Scientist: What surface of the target does this binder cover? The target is a DinB family protein from a Cyclobacteriaceae bacterium, and the minibinder has 78 residues.

Target sequence: MTEIQNLGKLVQRVYDGKAWHGPSVMDVLKNVDDTISRKKIGDSHSIVQLVLHMVSWRTFVTRRLLGDTTFELSDEDNFPEATDWSTALEKLEASQAELLKAIETISSDQLSEQVASRKYDFYVLLHGIIHHDIYHIGQILLIKKYVH

Starting binder: GEDEEDEEDDEEEFEKFYNQQQEFIKLVFILYYRLDDDDFDDDDDDDDDEEEEELLIEALQMAESYDRLFERLFRSPR

Colleague: Its two helices cover a largely helical face running from target Val124 to Tyr146, along with a patch around Trp57 and several neighbouring loops. All structures and outcomes here come from computation, with no assay behind them.

Scientist: Suppose the first step changes binder glutamate 52 to tyrosine, tyrosine 66 to phenylalanine and phenylalanine 74 to tryptophan. What happens to binding?

Colleague: Predicted binding decreases, so the starting design remains the incumbent, the best so far. Binder Trp74 keeps the old contacts and Phe66 adds target His132, but Tyr52 loses the hydrogen bond to target Tyr146. That loss may contribute, though the mutations aren't separated.

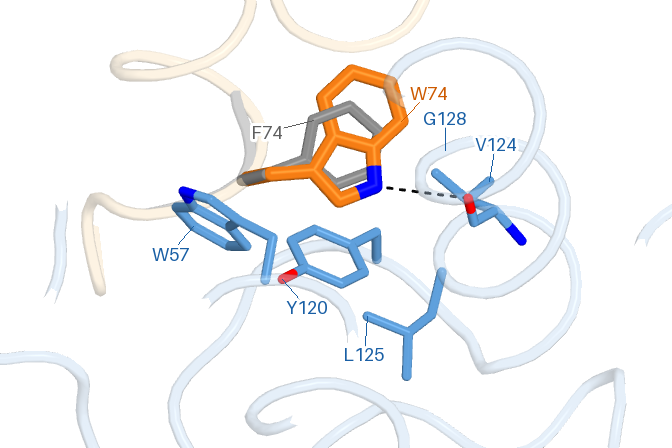
Phenylalanine 74 to tryptophan near target Trp57, Tyr120 and Val124, with the old side chain gray, the new orange and target residues blue. Throughout, dashed lines are the polar contacts of just the one model drawn; the text goes by what most predictions agree on, which may be fewer bonds.

Scientist: Could leucine 31 to valine alter the interaction?

Colleague: Yes, it is predicted to weaken it. Leucine touches target Leu142 and Tyr146, and its backbone hydrogen bonds to Lys145. Valine keeps only Leu142, suggesting that reach matters here.

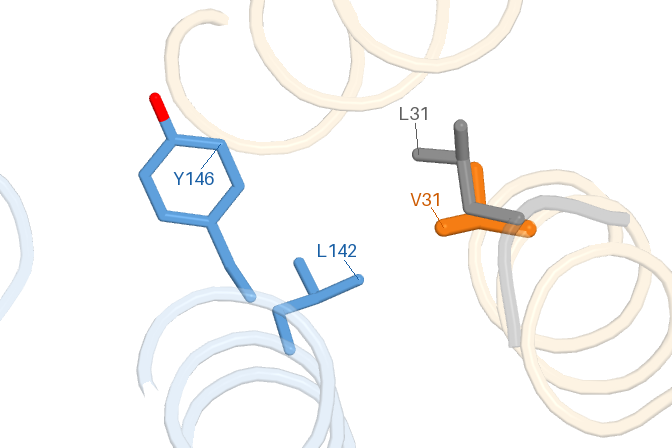
Leucine 31 to valine, with target Leu142 and Tyr146.

Scientist: Imagine the incumbent with leucine 56 to phenylalanine, phenylalanine 70 to arginine and phenylalanine 74 to leucine. How would affinity compare?

Colleague: Predicted affinity is far lower, with no reliable placement of the binder. Both original phenylalanines rest against target Trp57, a nonpolar contact that a charged or smaller side chain may serve poorly.

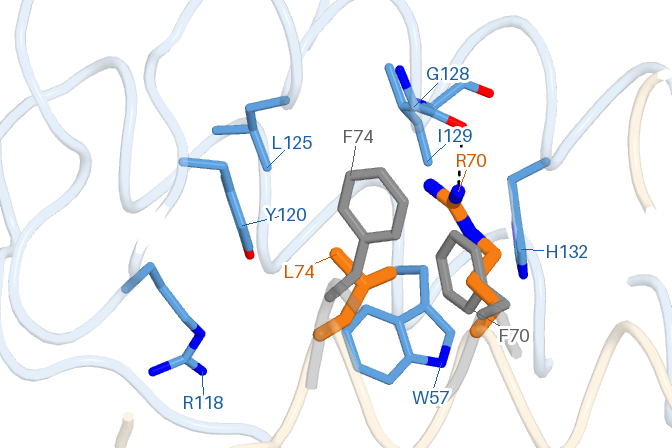
Phenylalanine 74 to leucine and phenylalanine 70 to arginine, with target Trp57, Tyr120 and His132.

Scientist: Would phenylalanine 24 to asparagine, with phenylalanines 70 and 74 to tyrosine, raise or lower binding?

Colleague: Lower it sharply, in the prediction, and the new contacts are uncertain. Binder Phe24 normally covers target Tyr135, Gly138, Gln139 and Leu142. All three mutations add polarity, which may be costly to bury.

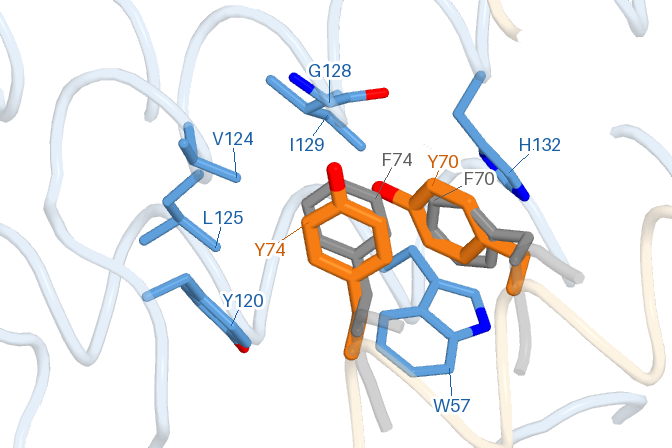
Phenylalanines 70 and 74 to tyrosine, with target Trp57, Gly128 and His132.

Scientist: Explain what tyrosine 18 to serine, phenylalanine 70 to glutamate and proline 77 to aspartate do.

Colleague: They severely impair predicted binding, leaving no trustworthy arrangement. They remove rings that touch target His131, Trp57 and His132, and glutamate probably resists shedding water to fill a phenylalanine's place.

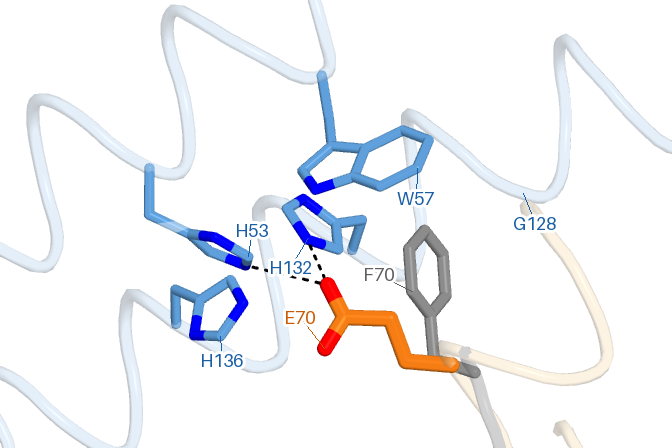
Phenylalanine 70 to glutamate, with target His53, Trp57 and His132.

Scientist: What happens with glutamine 21 to lysine, leucine 60 to isoleucine and arginine 75 to isoleucine?

Colleague: Computed binding drops steeply, and the binder's position becomes doubtful. In the incumbent, Gln21 hydrogen bonds to target His131, while Arg75 forms a salt bridge with target Asp75 and bonds to the Leu73 and Ser74 backbone. An isoleucine side chain cannot make those polar links.

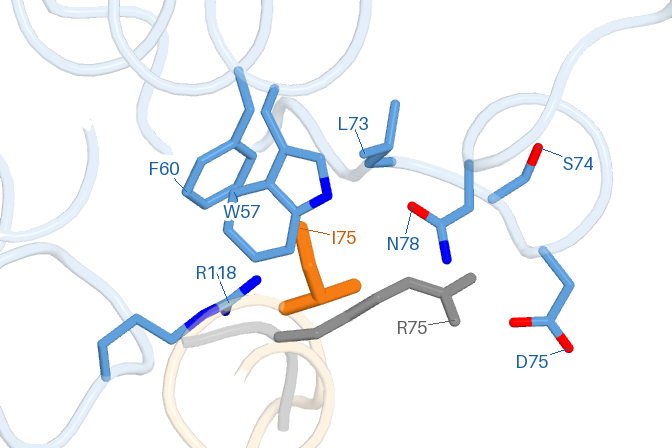
Arginine 75 to isoleucine, with target Trp57, Leu73, Ser74 and Asp75.

Scientist: Could leucine 60 to phenylalanine shift the interaction?

Colleague: Yes, it is expected to weaken it. The ring keeps target Ile41 and adds Leu142, but binder Phe24 loses that same leucine, and binder Glu52 loses its hydrogen bond. The extra bulk may disturb its neighbours.

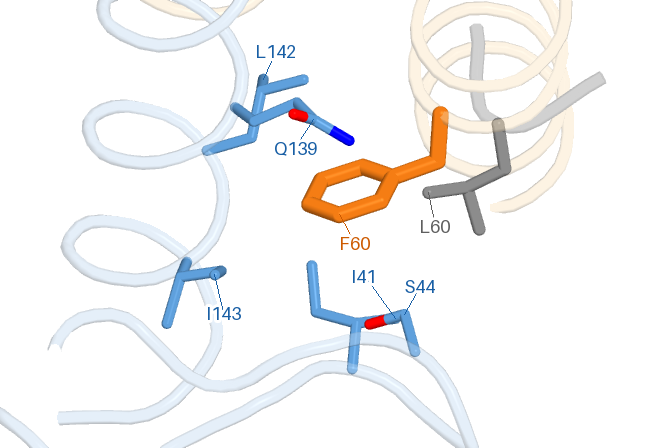
Leucine 60 to phenylalanine, with target Ile41 and Leu142.

Scientist: Imagine leucine 35 to isoleucine, aspartate 39 to tyrosine and proline 77 to lysine. How does affinity compare?

Colleague: Predicted affinity is higher, and all three carry forward in a new incumbent. Proline only grazes the target, whereas Lys77 forms a salt bridge with target Glu72. Binder Ile35 just brushes target Lys145, and binder Tyr39 has no lasting contact. The charge pair is a plausible explanation, but this step doesn't isolate it.

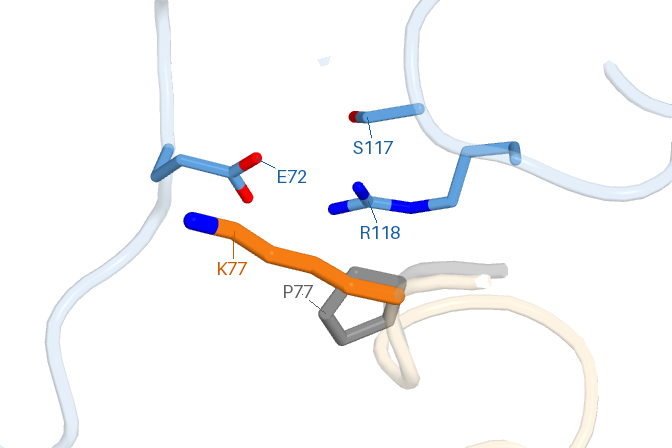
Proline 77 to lysine, with target Glu72, Ser117 and Arg118.

Scientist: Relative to that incumbent, would arginine 78 to glutamine raise or lower binding?

Colleague: Neither, by prediction, so arginine stays. Glutamine removes a positive charge near target Lys119 and hydrogen bonds to Gln114, without evident benefit. Both residues keep a backbone bond to target Ser117, which may matter more.

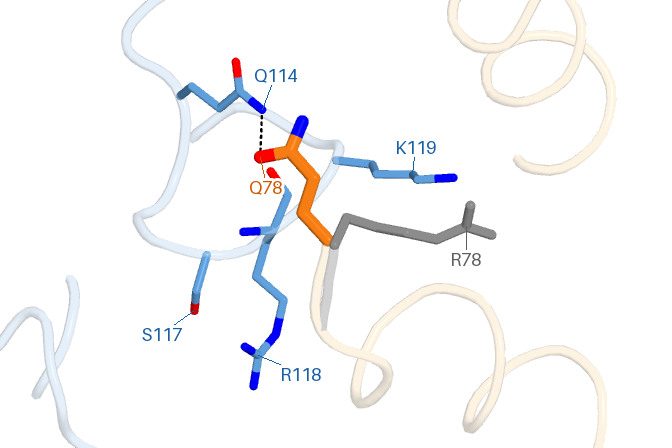
Arginine 78 to glutamine, with target Gln114, Ser117 and Lys119.

Scientist: Explain the effect of glutamine 21 to tyrosine, alanine 59 to glycine and arginine 78 to valine.

Colleague: They greatly impair modelled binding. Binder Tyr21 loses the hydrogen bond to target His131, while Val78 keeps the backbone bond to target Ser117. Glycine may loosen the binder's second helix, but the contacts don't settle the cause.

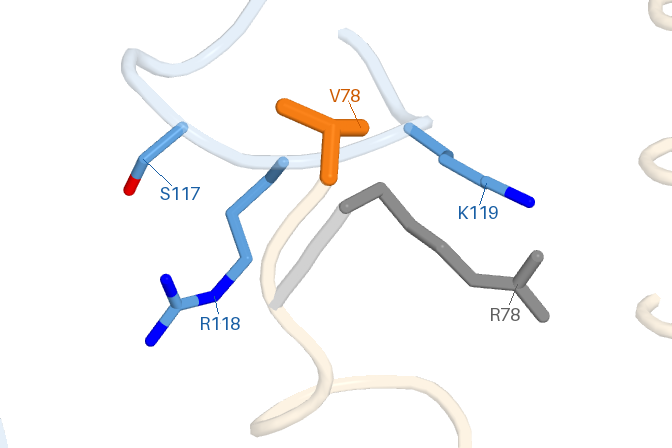
Arginine 78 to valine, with target Ser117, Arg118 and Lys119.

Scientist: Suppose a step brings valine 28 to phenylalanine, leucine 56 to valine and arginine 75 to glutamate. What happens?

Colleague: Predicted binding falls a long way, with no dependable structure. Binder Val28 normally sits against target Gly138, Leu141 and Leu142, where a ring might not fit. Glutamate could also repel target Asp75, the arginine's partner.

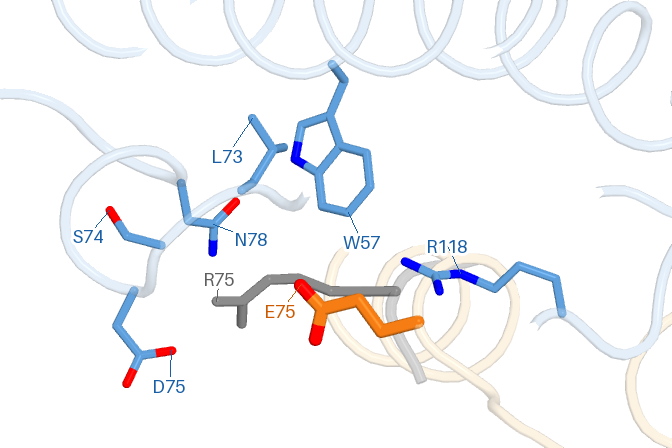
Arginine 75 to glutamate, with target Trp57, Asp75 and Asn78.

Scientist: Could glutamine 21 to valine, phenylalanine 24 to histidine and arginine 75 to glycine change the interaction?

Colleague: Yes, they are predicted to weaken it. Binder Val21 keeps its packing but loses its hydrogen bond, His24 retains only target Tyr135, and glycine gives up the arginine's polar network. Any of these could contribute.

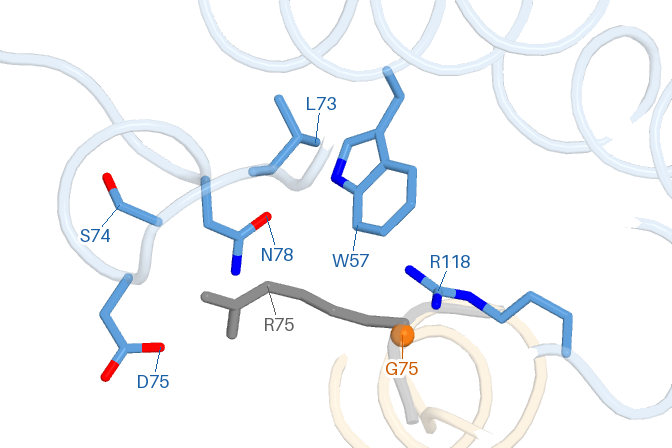
Arginine 75 to glycine, with target Trp57, Asp75 and Arg118.

Scientist: Imagine only phenylalanine 70 to methionine. How would affinity compare?

Colleague: Predicted affinity is far lower. Methionine still touches target Trp57 and His132, though binder Phe17, Tyr18 and Gln21 each lose a contact. I infer that a flat, rigid ring seats the binder in a way a flexible nonpolar chain cannot.

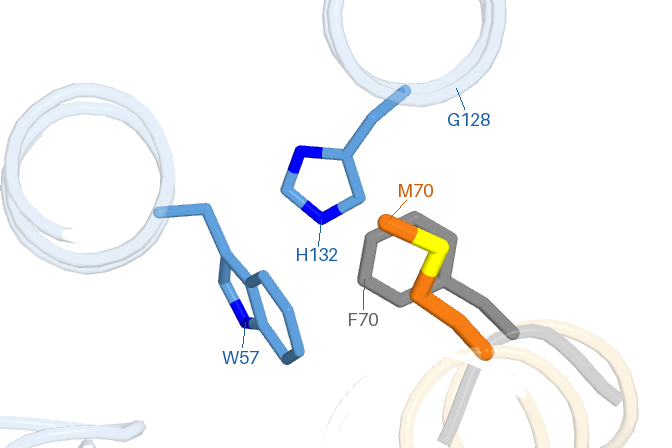
Phenylalanine 70 to methionine, with target Trp57, Gly128 and His132.

Scientist: Would tyrosine 66 to leucine raise or lower binding?

Colleague: It is expected to raise it, and Leu66 joins the incumbent. Like tyrosine, it lies against target Tyr135. Binder Phe17 trades target Gly128 for that same ring, while binder Ala63 loses contact with it. Perhaps the smaller side chain lets the helices settle better around Tyr135.

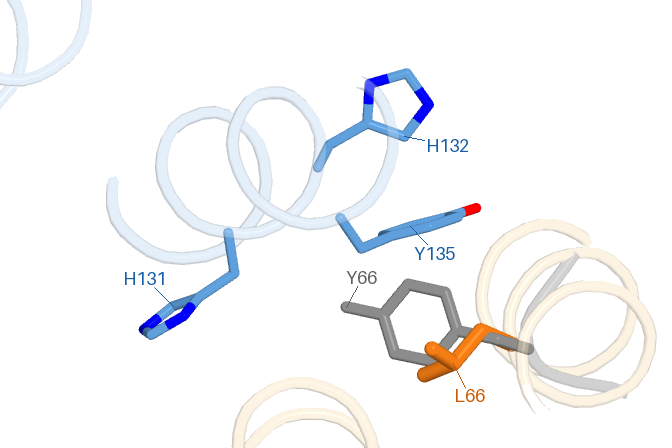
Tyrosine 66 to leucine, with target His131, His132 and Tyr135.

Scientist: Explain what phenylalanine 24 to histidine, leucine 31 to valine and arginine 75 to glycine do.

Colleague: They strongly impair predicted binding. Binder His24 keeps only target Tyr135, Val31 only target Leu142, and Gly75 only a backbone bond to target Arg118. New hydrogen bonds from binder Asp67 apparently cannot offset losses at both ends of the interface.

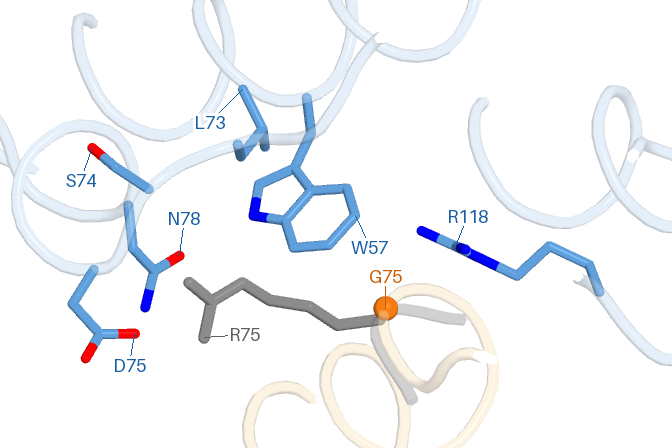
Arginine 75 to glycine, with target Trp57, Asp75 and Arg118.

Scientist: What happens with isoleucine 25 to valine, leucine 60 to methionine and aspartate 67 to asparagine?

Colleague: Computed binding stays put, and so does the incumbent. Valine keeps target Ile134, methionine reaches a wider patch around Ile41, and asparagine adds a hydrogen bond to His136. Packing lost by binder Tyr18, Gln21 and Leu31 may cancel the gains.

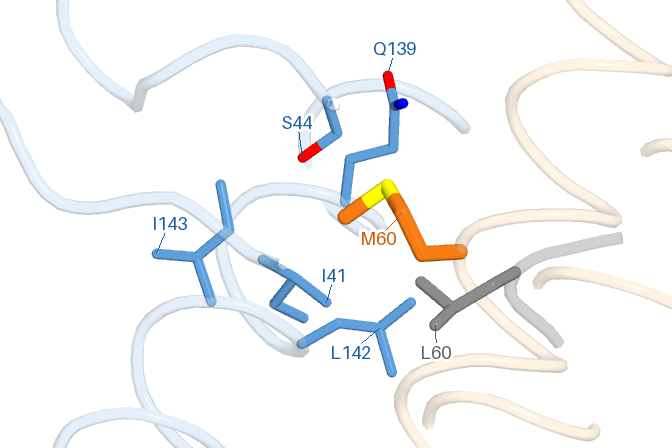
Leucine 60 to methionine, with target Ile41, Gln139 and Leu142.

Scientist: Could glutamine 21 to tyrosine, arginine 75 to tryptophan and arginine 78 to methionine alter binding?

Colleague: Unlikely; predicted binding is similar, and they aren't kept. Tryptophan loses the salt bridge but lies against target Trp57, Leu73, Asp75 and Asn78, so its broad ring may compensate. Binder Tyr21 loses its hydrogen bond but keeps its packing, and Met78 preserves the backbone bond.

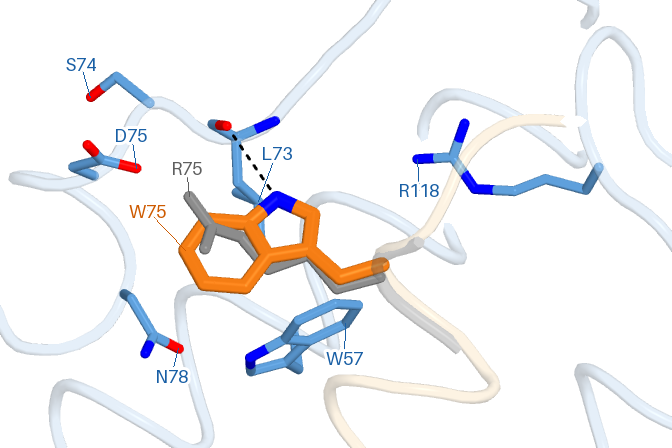
Arginine 75 to tryptophan, with target Trp57, Leu73 and Asp75.

Scientist: Imagine glutamate 52 to isoleucine alone. How does affinity compare?

Colleague: Modelled affinity is lower. Glutamate hydrogen bonds to target Tyr146, which isoleucine scarcely reaches. Tyrosine at this position also loses that bond, consistent with a preference for a well-placed acceptor.

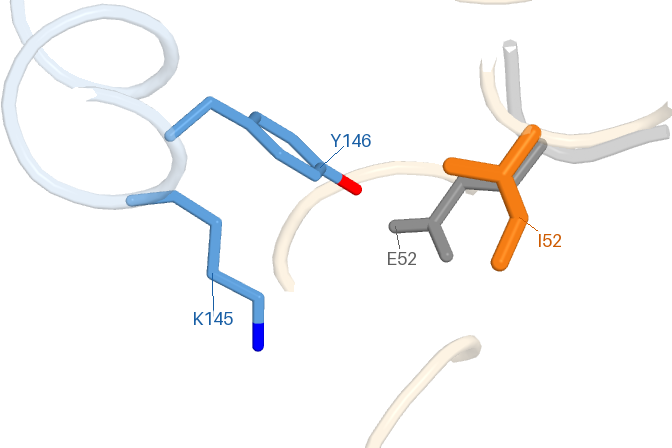
Glutamate 52 to isoleucine, with target Lys145 and Tyr146.

Scientist: Would alanine 63 to leucine, phenylalanine 70 to leucine and lysine 77 to valine raise or lower binding?

Colleague: Lower it greatly, by prediction. Binder Leu63 gains target Tyr135, but Leu70 loses target Trp57 and Val77 loses target Glu72. This fits a need for Phe70, though the other mutations may share responsibility.

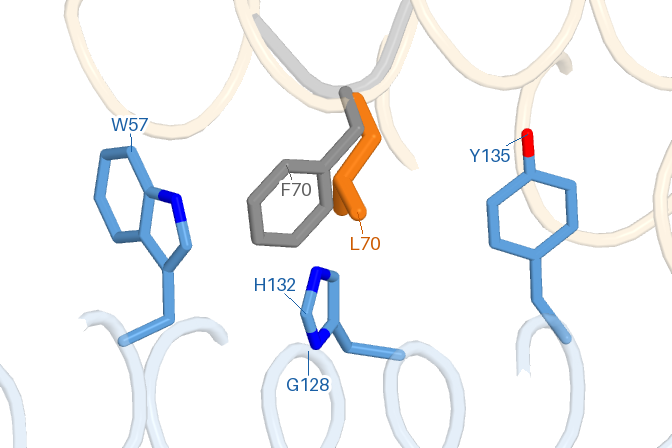
Phenylalanine 70 to leucine, with target Trp57, His132 and Tyr135.

Scientist: Which design comes out best overall?

Colleague: The one carrying leucine 35 to isoleucine, aspartate 39 to tyrosine, tyrosine 66 to leucine and proline 77 to lysine. Its predicted binding is far better than the starting design's, and its interface is modelled with confidence.

Final binder: GEDEEDEEDDEEEFEKFYNQQQEFIKLVFILYYRIDDDYFDDDDDDDDDEEEEELLIEALQMAESLDRLFERLFRSKR

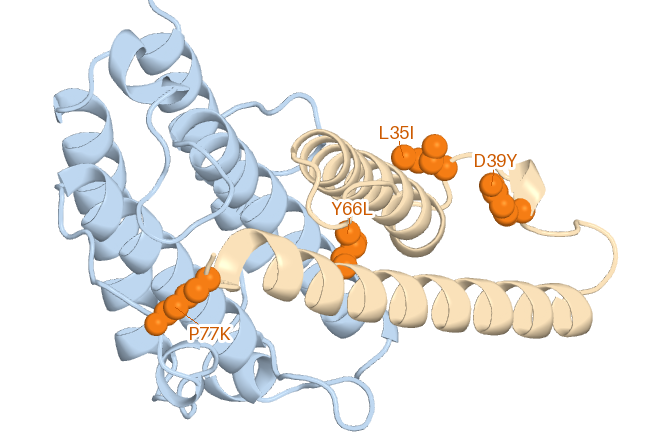
The final complex, with the target pale blue, the binder pale orange and side chains that differ from the start as orange spheres.

Scientist: So what does this target want from a binder?

Colleague: The predictions favor a nonpolar core with closely matched shapes. Binder Phe70, against target Trp57 and His132, has the clearest support, since every design replacing it fares far worse. Binder Phe24, Val28 and Phe74 also appear to carry the interface, though they change only alongside other mutations. Leucine is favored over valine at binder position 31, over phenylalanine at 60 and over tyrosine at 66.

Around that core, they favor binder Glu52 bonding to target Tyr146, possibly Lys77 near target Glu72, and a large side chain at binder position 75, either arginine or perhaps tryptophan. Binder position 78 tolerates glutamine. They argue against charging or shrinking the core phenylalanines, and against accepting extra contacts at one position at the cost of established ones nearby.